The target is a PAAR motif family protein from Burkholderia thailandensis.

Target sequence: MFAGFRNQKPRLFATLGSTTERGGQVTTATSGSSLWGRDVACVGDVVTYPDGRKSMIVDGAYFTPMSRTKPIALVGSRLSNGDRIVEAAVF

Starting minibinder: SELEAEMEQVMKSILQHMALAYSMIYGGPSPELEAELMKILEEEDPEGLRKTLKELRKAAKERGAGEEAYKMLDDIENMIKLYEELVAEKEAL

Here is the predicted structure of the unmutated complex.
Amino acid sequence: MFAGFRNQKPRLFATLGSTTERGGQVTTATSGSSLWGRDVACVGDVVTYPDGRKSMIVDGAYFTPMSRTKPIALVGSRLSNGDRIVEAAVF
Amino acid sequence: SELEAEMEQVMKSILQHMALAYSMIYGGPSPELEAELMKILEEEDPEGLRKTLKELRKAAKERGAGEEAYKMLDDIENMIKLYEELVAEKEAL
């Protein structure tokens, strides 16, 4: 098992279209920043499932250059229903 | 392998942070930089990482970027050092 950046895990940012373990996709992204044309998501943004149900991103990391007030969503961020983000939409 | 998966994750994180550093320095994204970063990913070109960091540091100085931009560039450099350590570890196998 590899620990990565010593005491930190890799920081892939989640964007519009990022997928989740239970088959959802990020459908709002309110950080104000974008990567390769996709808006970056943050805590409070919405994941939508194929059946139309929704959940909310509830954890992330503060990344001051991008957002001063809300944590930025990452691959691995938990959702309100216990799901988690598993893929960045970019890469 | 687990080592190769970590290397890929670290590389992708570096590239995302470089794109954001550019946006912070210039006030918006660069499609040209983003294309160059995708080439670095596809070719697994670690020398391209340090070249890009050098260019971003030069840009930050020329535009009078704030302390937060320099902190992010330092974080990028630390991730590049990690990536280089992982490359050396793979070559030792």

Every structure and binding outcome we discuss comes from computation, not from measurement.

## Variant 1: E2Y, Q16R

We begin with E2Y and Q16R in the binder's first helix. E2 has no lasting contact, while Q16 nestles among target L12, F13, L35 and F91 and hydrogen-bonds to F13's backbone. Owing to these edits, the modelled complex weakens sharply, and no reliable pose emerges. Arginine may be too long for glutamine's niche, though we cannot separate the two edits.

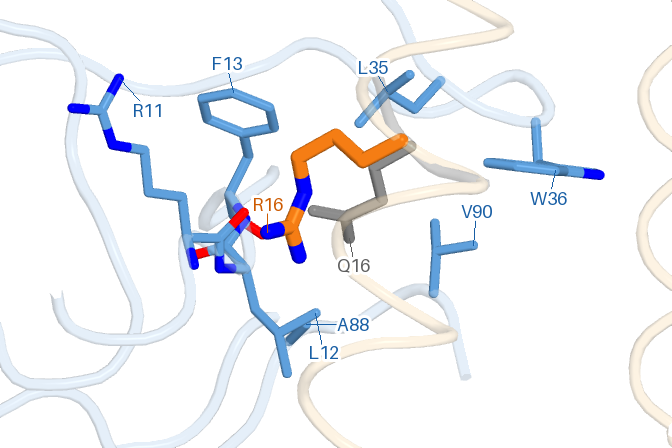
Q16R on the earlier pose, near target L12, F13 and L35, with the old side chain gray, the new orange and the target blue. Dashes in these pictures mark polar contacts in a single prediction; a bond that most other predictions lack is treated as absent in the text.

## Variant 2: L15R

L15R replaces a first-helix leucine resting against target F91. This variant keeps about the same predicted affinity, so the starting design remains the current lead. Arginine still meets F91, and its hydrocarbon stem plausibly stands in for leucine.

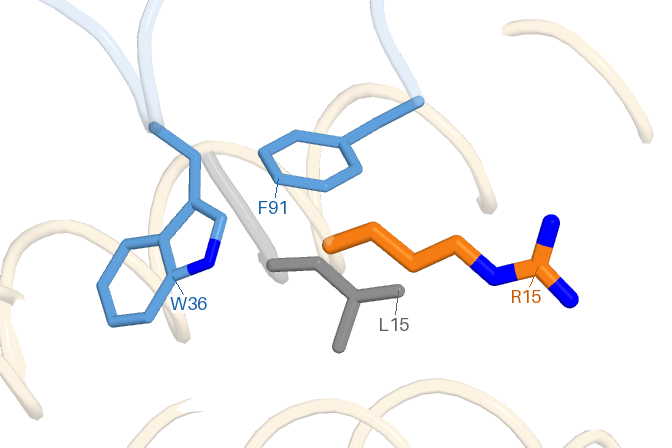
L15R beside target W36 and F91.

## Variant 3: K12I, N78D

Next come K12I, where the first helix touches target F91, and N78D, at a fourth-helix position without steady contact. Predicted binding improves, and this becomes the current lead. Isoleucine reaches target L12 as well as F91, and binder H17 gains a hydrogen bond to target R11. Extra nonpolar contact may help, but D78 could contribute indirectly.

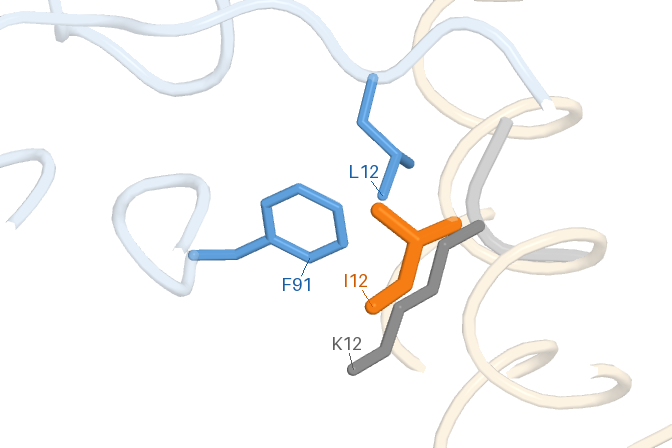
K12I beside target L12 and F91.

## Variant 4: Q9F

Binder Q9, in the first helix, lies against target P10 and L12. Q9F is expected to weaken binding, so we leave it behind. The ring touches the same residues, and the contacts don't explain the loss.

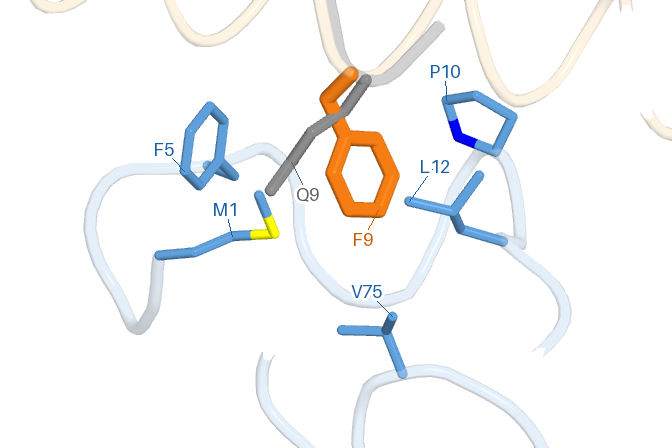
Q9F near target F5, P10 and L12.

## Variant 5: L20I

Farther along that helix, L20 meets target F13, L35 and M66. For variant L20I, we see essentially no change in computed affinity, and leucine stays. Isoleucine trades target L35 for F63, apparently an even exchange within this hydrophobic patch.

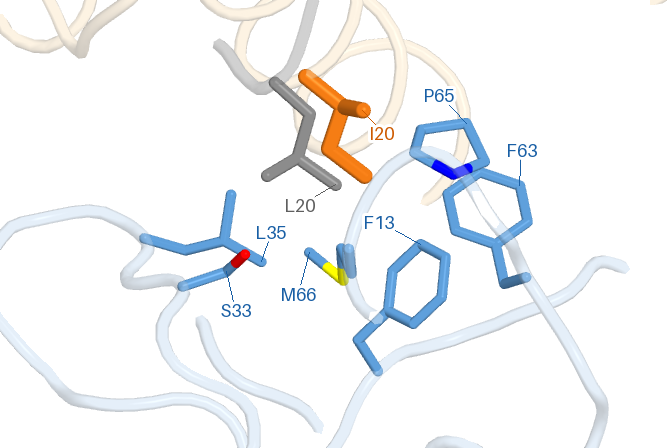
L20I among target F13, L35, F63 and M66.

## Variant 6: Q16N

Q16N shortens the glutamine that touches target L12, F13 and L35 and bonds to F13's backbone. In the prediction, this appears to compromise binding severely, leaving no dependable pose. Asparagine keeps the amide but is one carbon shorter, so reach probably matters. We keep Q16.

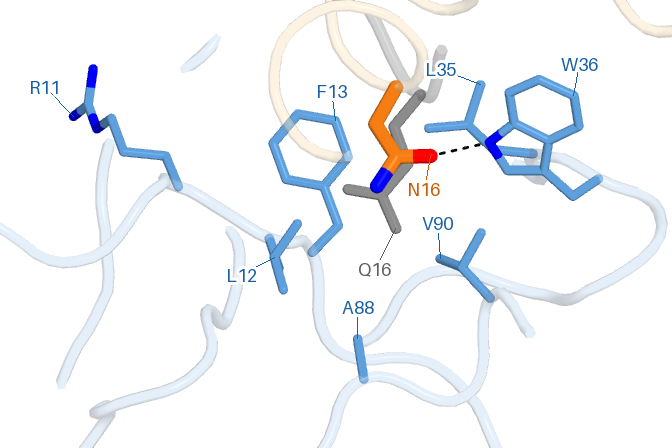
Q16N near target L12, F13 and L35.

## Variant 7: E34L

In the binder's second helix, E34 leans on target W36 and hydrogen-bonds with it through both backbone and side chain. With E34L, the modelled complex weakens greatly and has no settled pose. Leucine's side chain cannot bond to W36's backbone, which likely explains the loss. E34 stays.

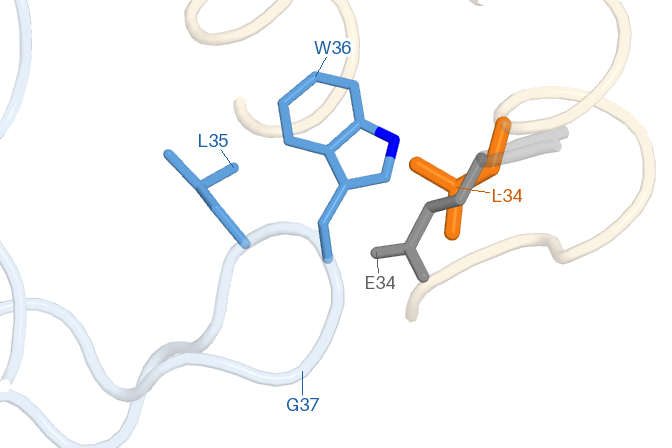
E34L beside target L35, W36 and G37.

## Variant 8: I12K, S23Q, M24F, L93Q

Now we have I12K, S23Q and M24F in the first helix, plus L93Q at the binder's end. I12 touches target L12 and F91, M24 touches target P65, and the other two lack steady partners. This variant gains predicted affinity and becomes the current lead.

The restored lysine keeps isoleucine's contacts, Q23 adds a hydrogen bond to the backbone of target S34, and F24 rests on P65. Both the new bond and the pairing of an aromatic ring with proline are plausible contributors, but neither is isolated.

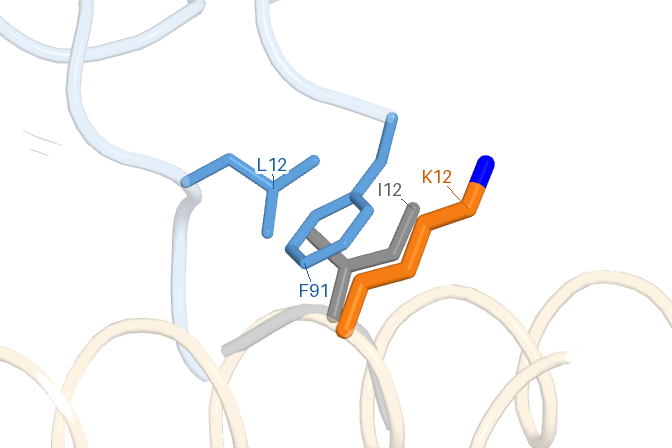
I12K beside target L12 and F91.

## Variant 9: L15F, E68D

L15F enlarges a neighbor of target F91, while E68D shortens a fourth-helix residue grazing target T64, P65 and R68. Computed binding deteriorates steeply versus the current lead, which stands. With no trustworthy pose, we can only suspect crowding at F91 or lost reach toward R68.

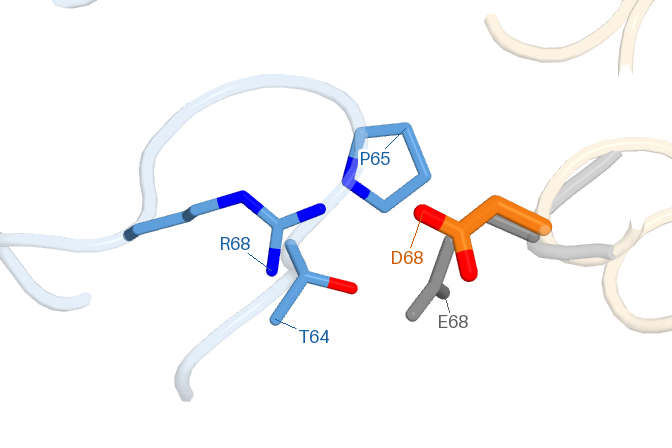
E68D on the earlier pose, near target T64, P65 and R68.

## Variant 10: K12V, Q23I

Binder K12 lies against target L12 and F91, and Q23 bonds to target S34. Together, K12V and Q23I are expected to weaken binding, and neither is kept. Valine retains both partners, but binder L15 and Q16 lose F91, and isoleucine only brushes target S33, S34 and L35. The missing hydrogen bond or the looser hold on F91 could be responsible.

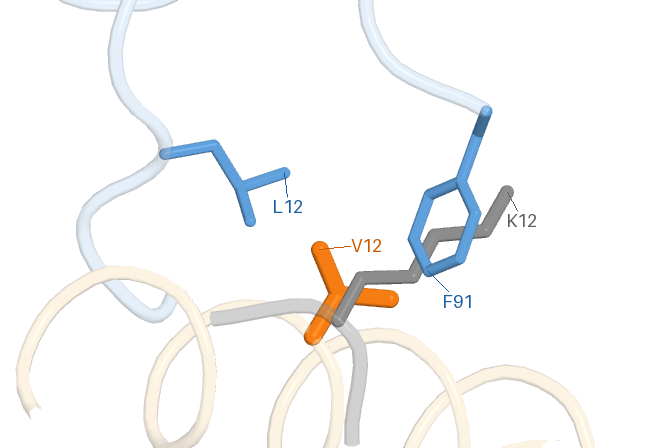
K12V beside target L12 and F91.

## Variant 11: K90Y

K90, late in the binder's fourth helix, has no regular target partner. For K90Y, we see a large loss in computed affinity, so lysine stays. Tyrosine finds no partner either, yet the pose shifts. The contacts don't tell us why.

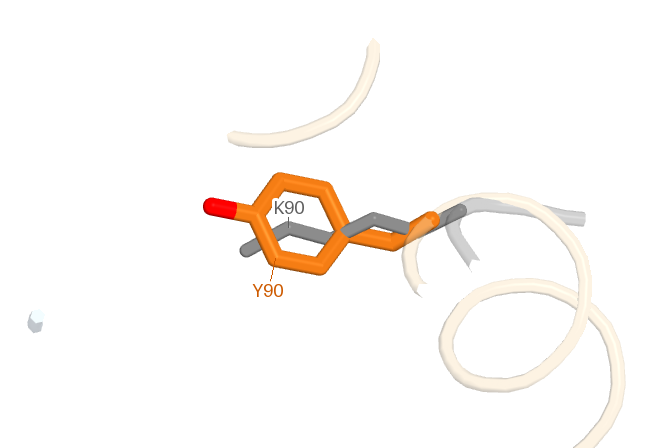
K90Y, with the old binder laid onto the new pose and no target residue close enough to draw.

## Variant 12: L15F, L41Y, E68F, E85P

L15F and second-helix L41Y both alter contacts with target F91. E68F and E85P replace fourth-helix glutamates that skim the target, around P65 and at F2 respectively. In the model, the set appears to compromise binding badly, and we drop it. No convincing pose forms. Larger rings may crowd F91, or proline may disrupt the helix.

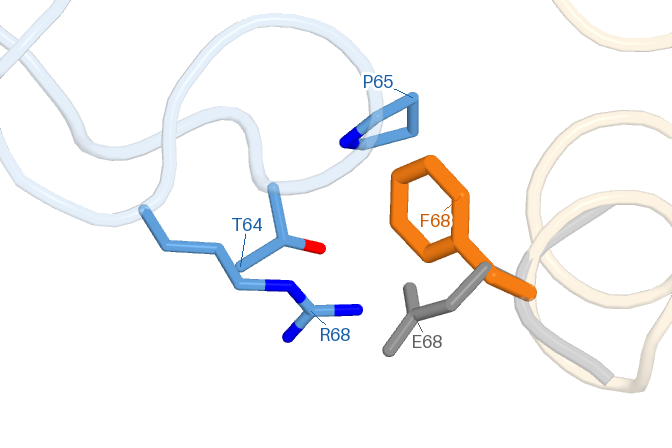
E68F on the earlier pose, near target T64, P65 and R68.

## Variant 13: L20M, F24L

Binder L20 now covers target F13, L35, F63 and M66, while F24 sits on target P65. Owing to L20M and F24L, the predicted complex weakens, and the current lead stands. Methionine picks up target S33 but loses F63 and M66, and neither L24 nor binder M72 holds P65. Uncovering this hydrophobic loop probably outweighs a new salt bridge from binder D75 to target R11.

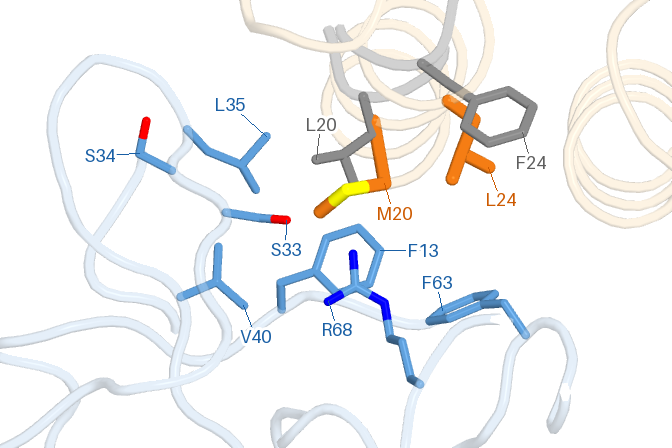
L20M and F24L near target F13, S33, L35 and F63.

## Variant 14: V10Q

First-helix V10 rests against target P10. The V10Q variant loses a great deal of predicted affinity and is set aside. The pose moves, glutamine finds no steady contact, and binder Q9 and S13 also let go of P10. A compact nonpolar side chain seems to help seat this stretch of helix.

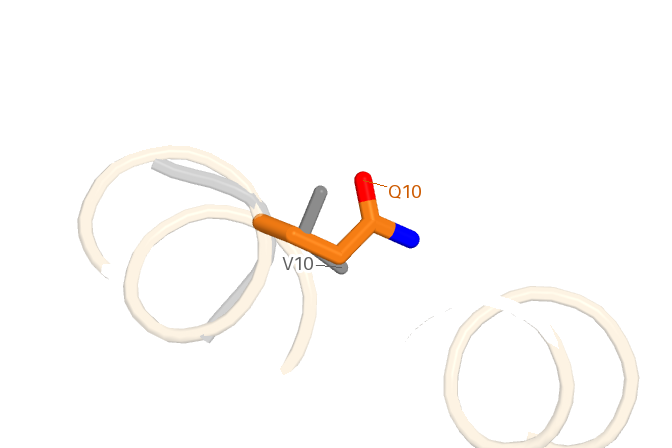
V10Q, with the old binder laid onto the new pose and no target residue within drawing range.

## Variant 15: K12H, L20Y, F24W, E34V

K12H changes a contact with target L12 and F91, L20Y one with the F13 patch, F24W one with P65, and E34V one with W36. Modelled binding falls far below the current lead, which we retain. The binder cannot be placed reliably. Losing glutamate's hydrogen bond may be enough, as E34L suggests, though the other edits could add harm.

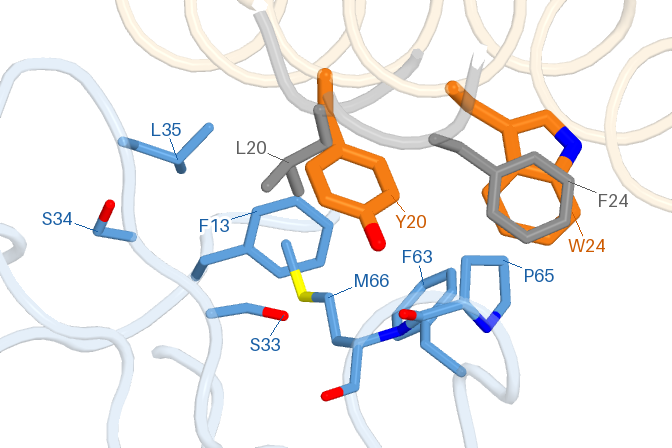
L20Y and F24W near target F13, L35, F63, P65 and M66.

## Variant 16: V10I, Q16N, L41I, K81I

Binder V10 touches target P10, Q16 bonds to target F13, L41 meets target F91, and fourth-helix K81 has no steady partner. Combined, V10I, Q16N, L41I and K81I are expected to weaken binding drastically, and none is carried forward. No clear pose emerges. Q16N did this alone, so we learn little about the isoleucines.

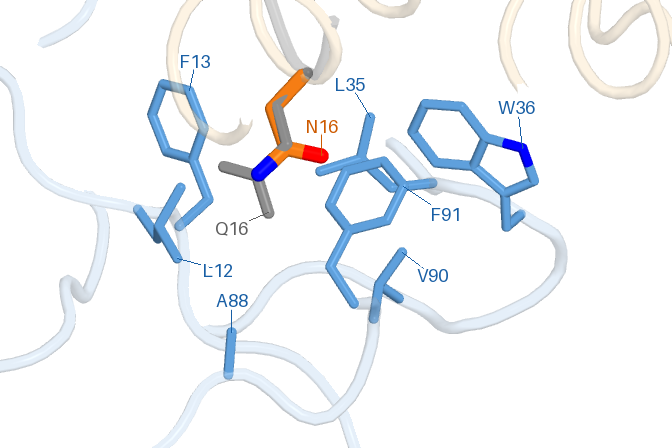
Q16N on the earlier pose, near target L12, F13, L35 and F91.

## Variant 17: Q9F

Q9F returns, on a binder whose Q9 now hydrogen-bonds to the backbone of target P10. We see a gain in computed affinity, and this becomes the current lead. The ring spreads across target P10, R11 and L12, binder S13 bonds to R11's backbone, and binder E68 settles against target P65.

Remember that this same edit lowered predicted binding in variant 4. Only the edits of variant 8 separate the two backgrounds, so perhaps they seat the helix in a way that suits the ring.

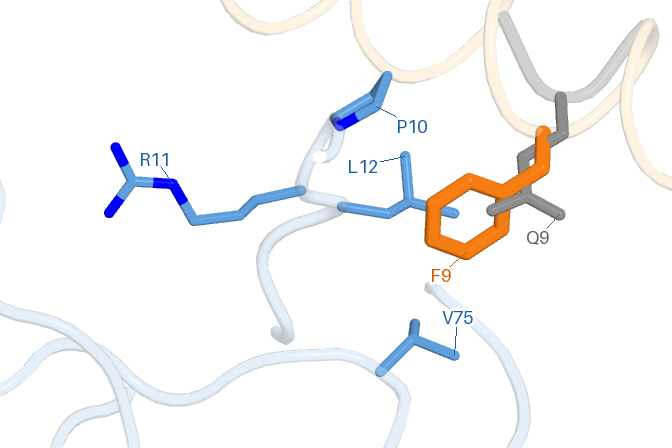
Q9F beside target P10, R11 and L12.

## What this target wants

Variant 17 is our best design overall, predicted to bind far better than the start. It carries Q9F, S23Q, M24F, N78D and L93Q.

Final sequence: SELEAEMEFVMKSILQHMALAYQFIYGGPSPELEAELMKILEEEDPEGLRKTLKELRKAAKERGAGEEAYKMLDDIEDMIKLYEELVAEKEAQ

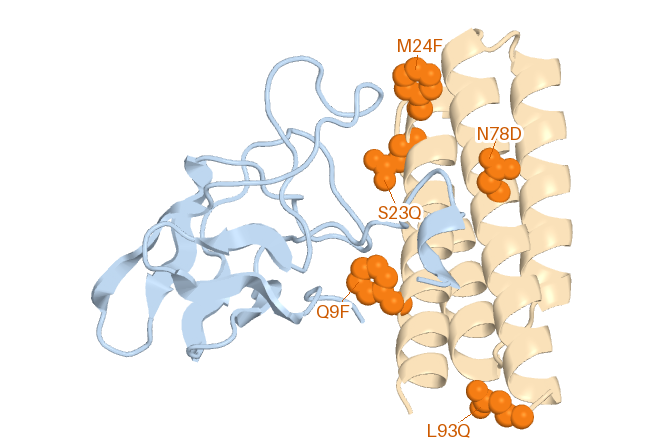
The final complex, with the target pale blue, the binder pale orange and side chains that differ from the start as orange spheres.

The predictions favor hydrophobic cover for the target's loops, anchored by hydrogen bonds to their backbone. The clearest anchors are binder Q16, reaching target F13, and binder E34, reaching target W36. Binder Q23 probably adds another at target S34.

Around these, they favor binder L15, M38 and L41 against target F91, with A19, L37 and M38 against target W36, although position 15 also tolerates arginine. Position 20 suits leucine or isoleucine. Phenylalanine at 24 appears to suit target P65, supported by binder M72 and by E68, which also forms a salt bridge with target R68. Near target P10, they favor valine at 10 and, in the final background, phenylalanine at 9.

They argue against changing the length of Q16, making E34 nonpolar or putting glutamine at 10. Larger rings at 15, 20, 24 and 41 are suspect, but appear only alongside other edits. And as K90Y shows, even a position without steady contact can change the predicted binding.